# Nanobody variants against a FeoA-like protein

The target was a ferrous iron transporter FeoA-like domain-containing protein from Verrucomicrobiota: MPAARQPLSALPVGTKGTVAEIQIPPESRSRLLEMGLLVGTAVELIRFAPLGDPVEIKVRGYHLTLRKHEADLILVQPST

The starting binder was a 123-residue nanobody: QVQLVESGGALVQPGGSLRLSCAASGFTVSPPTMRWYRQAPGKEREWVAGISSEGGLTSYEDSVKGRFTISRDDARNTVYLQMNSLKPEDTAVYYCAAEEYGKDNPSVRYNYWGQGTQVTVSS

This is the structural model for those sequences.
Amino acid sequence: MPAARQPLSALPVGTKGTVAEIQIPPESRSRLLEMGLLVGTAVELIRFAPLGDPVEIKVRGYHLTLRKHEADLILVQPST
Amino acid sequence: QVQLVESGGALVQPGGSLRLSCAASGFTVSPPTMRWYRQAPGKEREWVAGISSEGGLTSYEDSVKGRFTISRDDARNTVYLQMNSLKPEDTAVYYCAAEEYGKDNPSVRYNYWGQGTQVTVSS
Repeated sequence: MPAARQPLSALPVGTKGTVAEIQIPPESRSRLLEMGLLVGTAVELIRFAPLGDPVEIKVRGYHLTLRKHEADLILVQPST
Repeated sequence: QVQLVESGGALVQPGGSLRLSCAASGFTVSPPTMRWYRQAPGKEREWVAGISSEGGLTSYEDSVKGRFTISRDDARNTVYLQMNSLKPEDTAVYYCAAEEYGKDNPSVRYNYWGQGTQVTVSS
């Protein structure tokens, strides 16, 4: 069956996944939704900035940055 | 050199509780992000819970929410997993993992793993 869910920040650099769940507190979620990070969205982990924060990802051909604590709370289904 | 040592795994009855410990050494910069994984026989290793390097933000896989609690004691460099209401499907080898960013190359992420501790839930 599908690979187990894990935090976006736990993916190997350069790998892809699909957003499976957002565990970010509800008061902080609307900004992620405006950035296009919805359940079902394909993402790729591109790189970490120094000390791991922020985290650069790729979504629909565009690069976006997340705070490390946000990436820790977004669960993804890893791709093959 | 970073080392992670898990302990506390045991055989328990369904409904029982265990507390796993992960003693960390060799980190020099800041408390790392710490995570627990588990691997049941014949299955791939799965993420269970995580705790952030700052602020104590925690996250959990759906099947353990409300039953497991991750916590850390930064003074002792130890991370805990309190497991309550254990079920047979929680049977696995539990692994502690840490991530650290290089002191001299802080954009490089290093991942470290412990040896694992066996948890068996059976009547």

The site included the target's helical residues S9, A10, K68, H69, D72 and L73, together with F48 on a strand and the loop through P50, L51 and G52. The nanobody met it with its framework and its three binding loops, CDR1 to CDR3. Numbering runs sequentially along each chain and follows no antibody scheme.

Every structure and binding outcome here was computed, and none was measured. Each mutation was made in the running best binder, initially the starting sequence.

Design 1. According to the prediction, R35Q made the binder far worse at holding the target. In CDR1, R35 had formed a salt bridge with target D72, hydrogen-bonded to S9 and rested against A10, despite the nearby positive charge of K68. Glutamine is shorter and neutral, so it could not supply that bridge, and the variant had no reliable placement on the target.

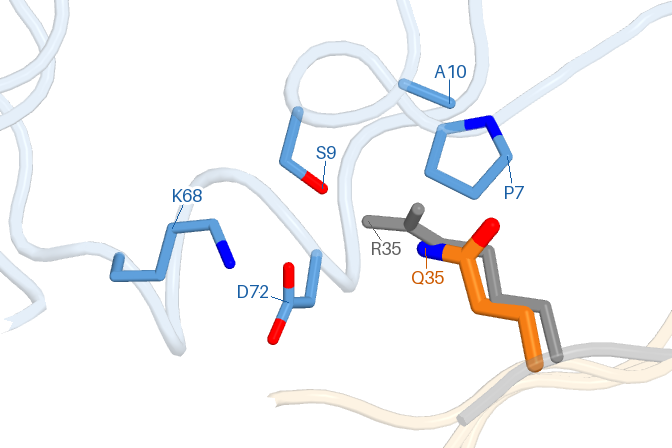
R35Q near target P7, S9, A10, K68 and D72, with the old side chain gray, the new one orange and target residues blue. Each close-up shows one of several predicted models, with close polar atoms joined by dashes; a bond that most other predictions lack is treated as absent in the text.

Design 2. The S59W variant was predicted to bind the target worse. S59 in CDR2 had only grazed target Q23, D72 and L73. With tryptophan the binding arrangement became uncertain, perhaps because its large rings needed more room than the serine had occupied.

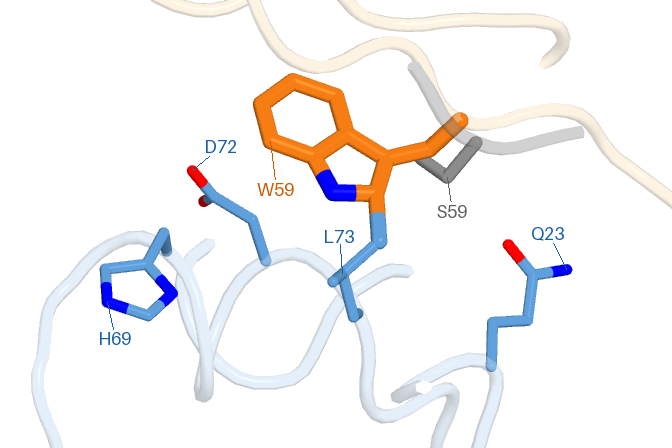
S59W beside target Q23, H69, D72 and L73.

Design 3. E99T presumably made the binder far inferior to the running best. E99 in CDR3 had formed a salt bridge with target K68. Threonine has neither the charge nor the reach of glutamate, which may explain why no convincing complex emerged.

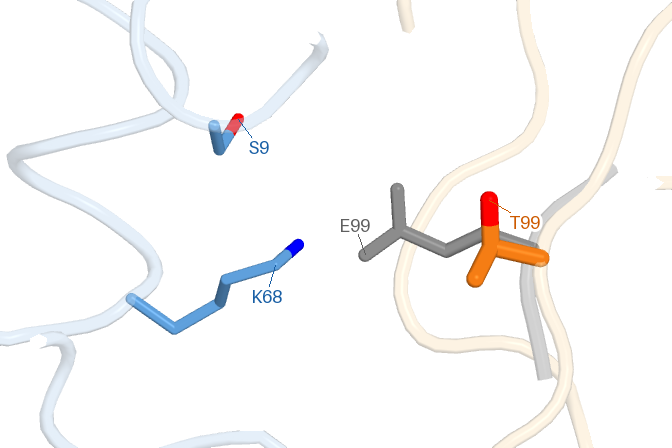
E99T overlaid on the earlier design's pose, with target S9 and K68.

Design 4. With S52K built in, the target was expected to find the binder a far looser partner. S52 in CDR2 had just brushed target D72. Although lysine could in principle pair with that aspartate, the variant could not be placed reliably. Its length, or its charge near target K68, may have been the obstacle.

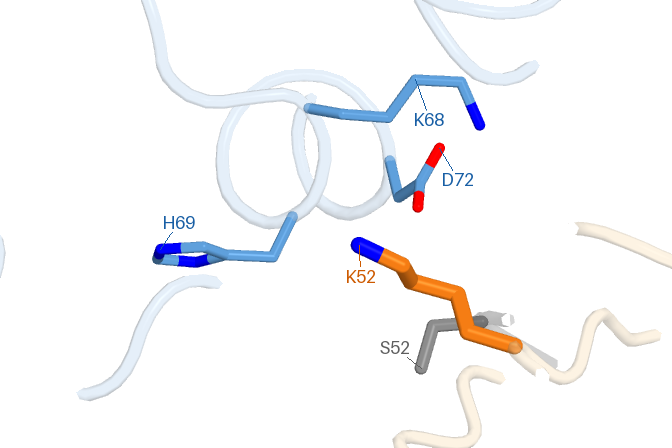
S52K with target K68, H69 and D72.

Design 5. After S52T, the complex was predicted to form more readily. Where serine had hardly reached target D72, threonine nestled against H69, D72 and L73, although binder L57 lost its contact with target H69. One added methyl group probably filled a small space that could not take lysine. S52T was carried forward.

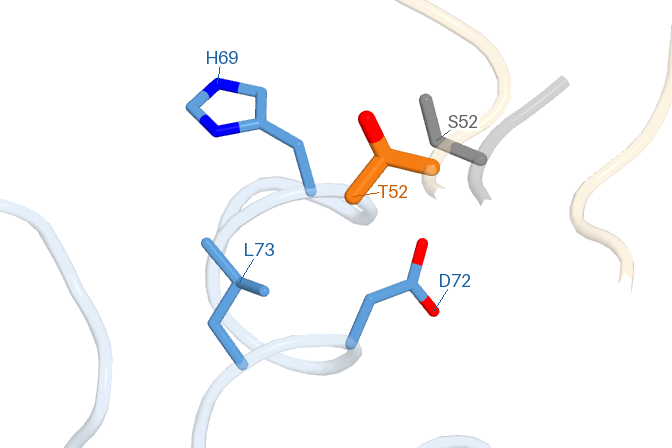
S52T with target H69, D72 and L73.

Design 6. Of the running best and the T58L variant, the better predicted binder was the running best, by far. T58 in CDR2 had lightly touched target Q23 and L73, whereas leucine grazed only L73. Binder E46, T52 and P106 also lost their packing against target A4, L73 and L51, respectively. Such scattered losses suggested a shift in how the nanobody sat.

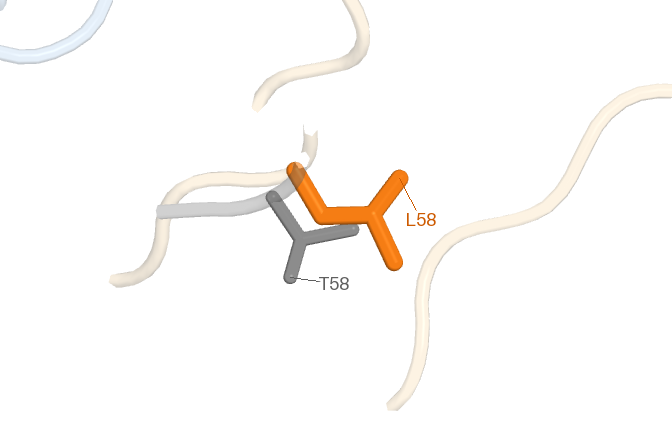
T58L, with no target residue close enough to be drawn.

Design 7. According to the prediction, R109K left the binder worse at holding the target. R109 in CDR3 had hydrogen-bonded to the backbone of target S9 and L11 while lying against F48. Lysine kept the S9 and F48 contacts but missed L11, and binder E46 lost contact with target A4. Arginine's broad, forked tip seemed better suited to spanning this stretch of backbone.

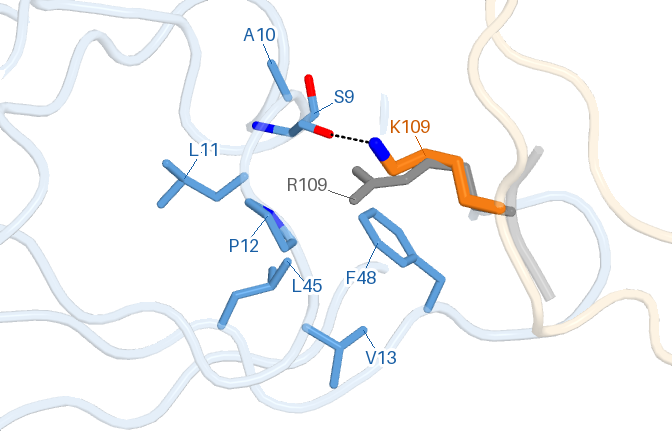
R109K among target S9, A10, L11, P12, V13, L45 and F48.

Design 8. The G55E variant was computed to bind the target better. G55 in CDR2 had made no consistent contact, whereas glutamate reached target H69 and lay against it. No salt bridge appeared, so the benefit plausibly came from having a side chain to cover the histidine. G55E joined S52T in the running best.

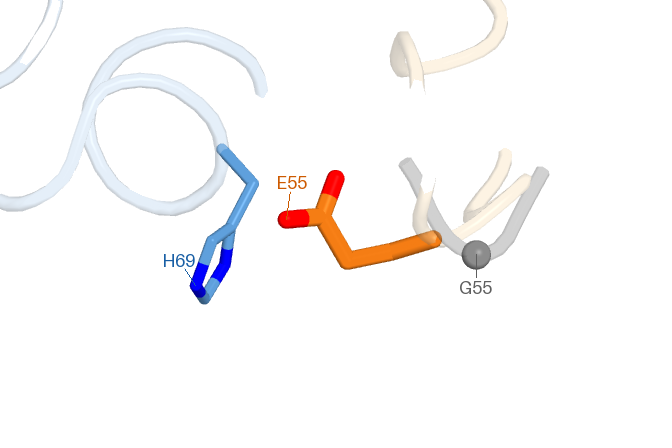
G55E beside target H69.

Design 9. R35Q, now made on S52T+G55E, presumably left the binder far inferior to the running best. Arginine had still engaged target S9, A10 and D72, and glutamine again gave no dependable binding arrangement. The CDR2 mutations apparently could not compensate.

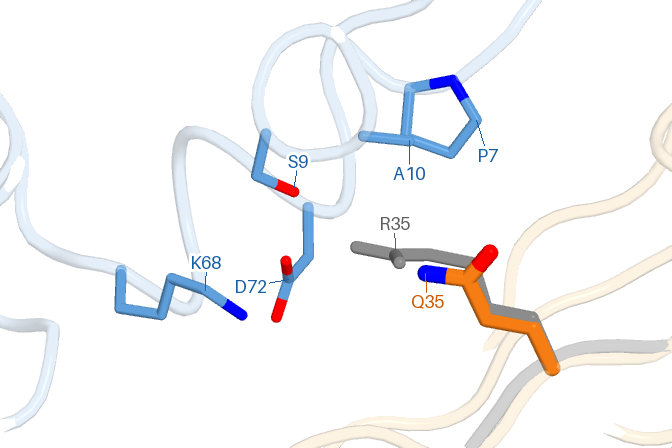
R35Q overlaid on the earlier design's pose, with target P7, S9, A10, K68 and D72.

Design 10. With R35K, the binder was expected to be a far looser partner for the target. Lysine kept the positive charge, yet the nanobody's placement became uncertain. Taken with R35Q, this suggested that bonding to both target S9 and D72 needed arginine's reach and its flat array of hydrogen-bond donors.

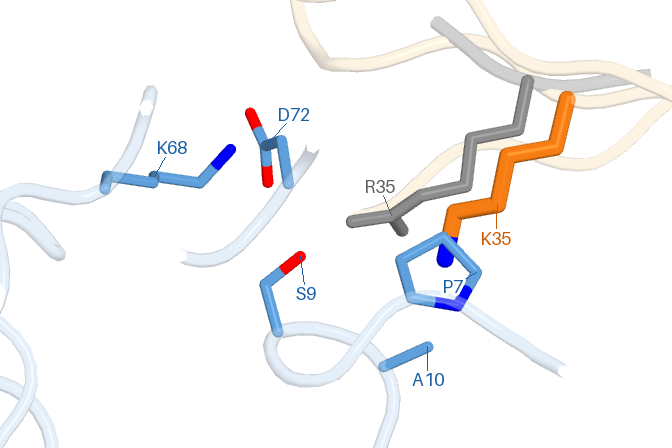
R35K with target P7, S9, A10, K68 and D72.

Design 11. After E99Y, the complex was predicted to form far less readily. E99 had paired with target K68, even with the like charge of target D72 close by. Tyrosine gave no trustworthy pose. Since a small and a large neutral replacement both fared badly, the missing negative charge was the likely common cause.

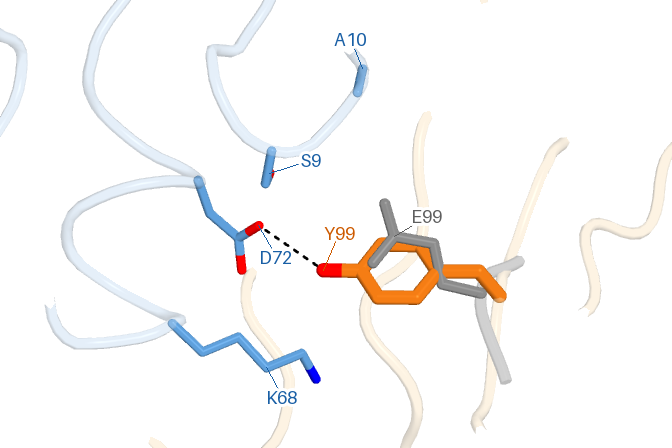
E99Y with target S9, A10, K68 and D72.

Design 12. Between the running best and its R109K variant, the prediction favored the running best. Lysine again kept target S9 and F48 but lost the hydrogen bond to the L11 backbone. This time nothing was lost elsewhere, which pointed more directly to that bond as the cause.

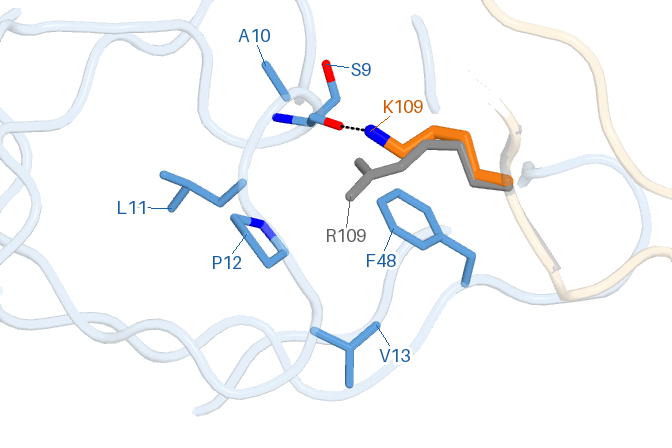
R109K among target S9, A10, L11, P12, V13 and F48.

Design 13. In the prediction, R109I made the binder far worse at holding the target. Isoleucine's side chain cannot hydrogen-bond to target S9 or L11, and no credible complex resulted. The order of arginine, then lysine, then isoleucine appeared to follow their ability to bond to this backbone.

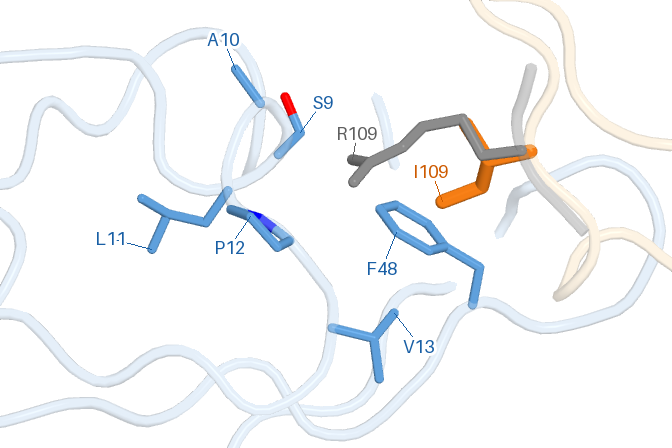
R109I overlaid on the earlier design's pose, with target S9, A10, L11, P12, V13 and F48.

Design 14. The T52S variant, which restored the starting residue, was predicted to bind worse. Serine touched and hydrogen-bonded to target D72 but gave up threonine's packing against H69 and L73, and binder E55 also lost target H69. The new hydrogen bond seemed to be worth less than the snug fit it replaced.

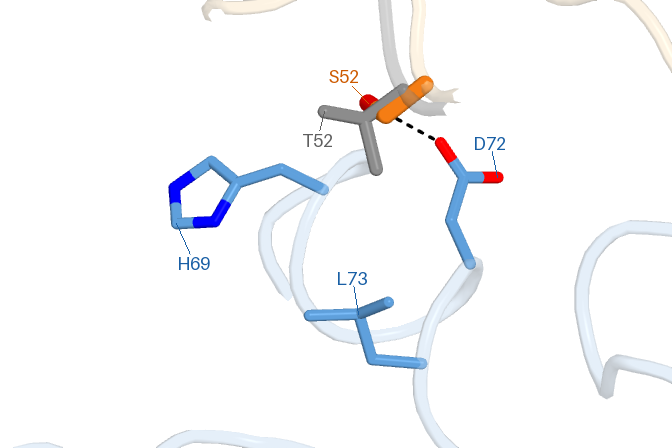
T52S with target H69, D72 and L73.

Design 15. E55Y presumably put the binder on par with the running best. Tyrosine leaned on target H69 as glutamate had, suggesting that contact mattered more here than charge. Neighboring binder E54 gained a salt bridge with target R67 but also approached the negative target D53, effects that may have offset each other. E55 stayed.

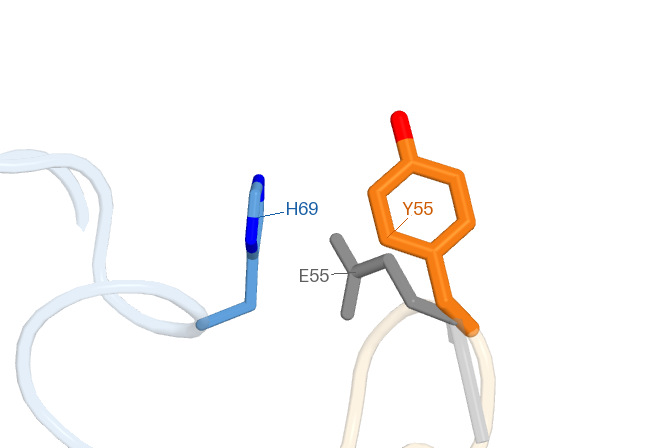
E55Y beside target H69.

Design 16. With S107G built in, the target was expected to find the binder a tighter partner. S107 in CDR3 had only skimmed target F48, A49 and P50, whereas glycine made a backbone-to-backbone hydrogen bond with F48. The backbone bond to target L51 passed from binder P106 to G102, and P106 left target P50. Binder R35 and Y101 gained packing against target P7 and K68, respectively. Glycine's flexibility probably let the loop resettle. S107G was carried forward.

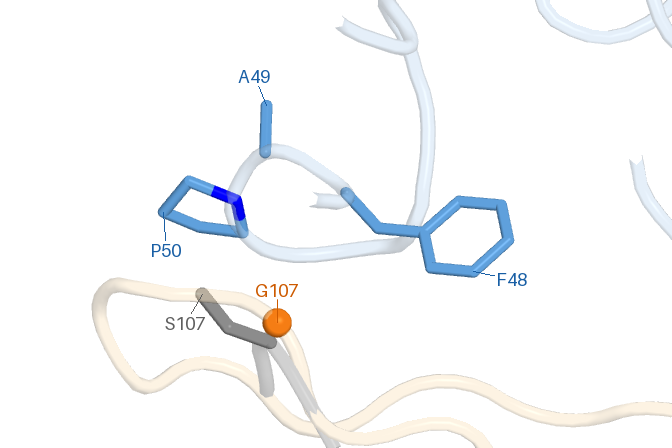
S107G with target F48, A49 and P50.

Design 17. When this running best underwent R109I, its complex was predicted to form far less readily. Arginine had still held target S9, L11 and F48, and isoleucine again left the pose unresolved. The new backbone bond from nearby binder G107 was apparently no substitute.

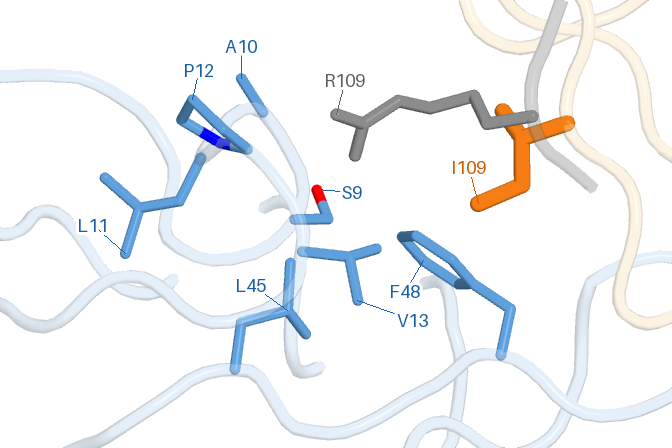
R109I overlaid on the earlier design's pose, with target S9, A10, L11, P12, V13, L45 and F48.

Design 18. Of the running best and the S59R variant, the running best was by far the better modelled binder. Serine's light contact with target Q23, D72 and L73 gave way to an uncertain placement. As with tryptophan, bulk was a plausible cause, though the contacts alone did not establish it.

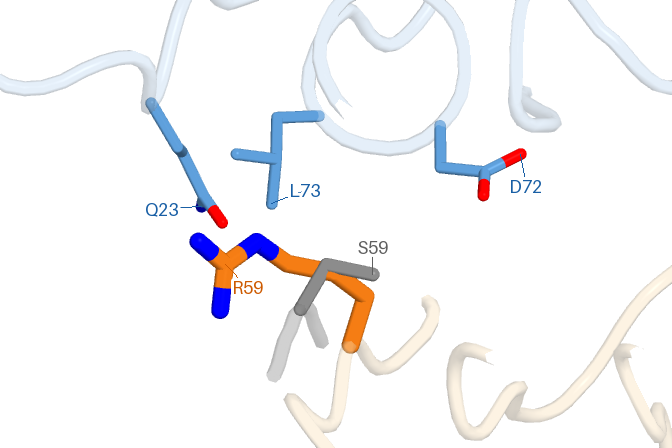
S59R with target Q23, D72 and L73.

Design 19. According to the prediction, E55Y, now alongside G107, made the binder no better or worse at holding the target. Tyrosine preserved the contact with target H69, binder E54 again paired with target R67 near D53, and binder E46 regained target A4. These additions brought no clear advantage, so E55 was kept.

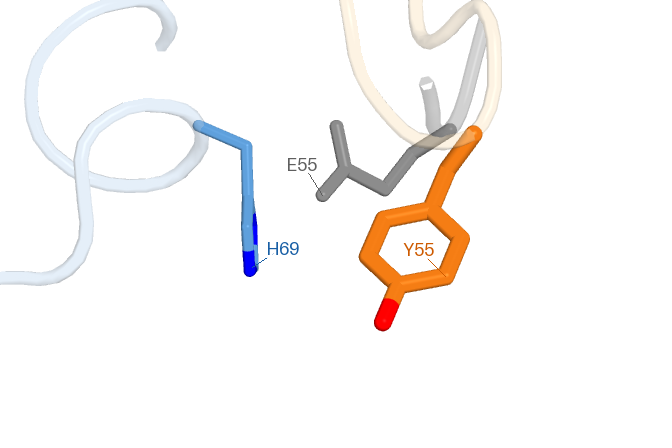
E55Y next to target H69.

The best design overall was S52T+G55E+S107G, predicted to bind far better than the start and to have a well-defined interface: QVQLVESGGALVQPGGSLRLSCAASGFTVSPPTMRWYRQAPGKEREWVAGITSEEGLTSYEDSVKGRFTISRDDARNTVYLQMNSLKPEDTAVYYCAAEEYGKDNPGVRYNYWGQGTQVTVSS

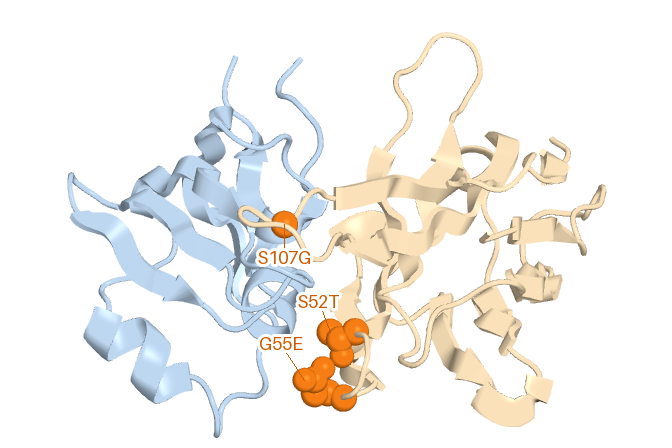
The whole final complex, with the target pale blue, the binder pale orange and the side chains that differ from the start as orange spheres.

For this target, the predictions favored three charged binder anchors: arginine at 35 for target S9 and D72, glutamate at 99 for target K68, and arginine at 109 for target F48 and the backbone of S9 and L11. Around them, they favored a compact threonine at 52, a side chain at 55 that reached target H69 (glutamate or tyrosine), and glycine at 107 for backbone pairing with target F48. Binder W47 and Y101 supplied aromatic packing, and binder D62 and K65 formed salt bridges with target R5 and E21, though none of these was varied.

The predictions disfavored neutral replacements at the anchors, lysine in place of either arginine, lysine or serine at 52, leucine at 58 and bulky residues at 59. Even where the binder made only light contact, as at 58 and 59, they preferred the small polar residues already there.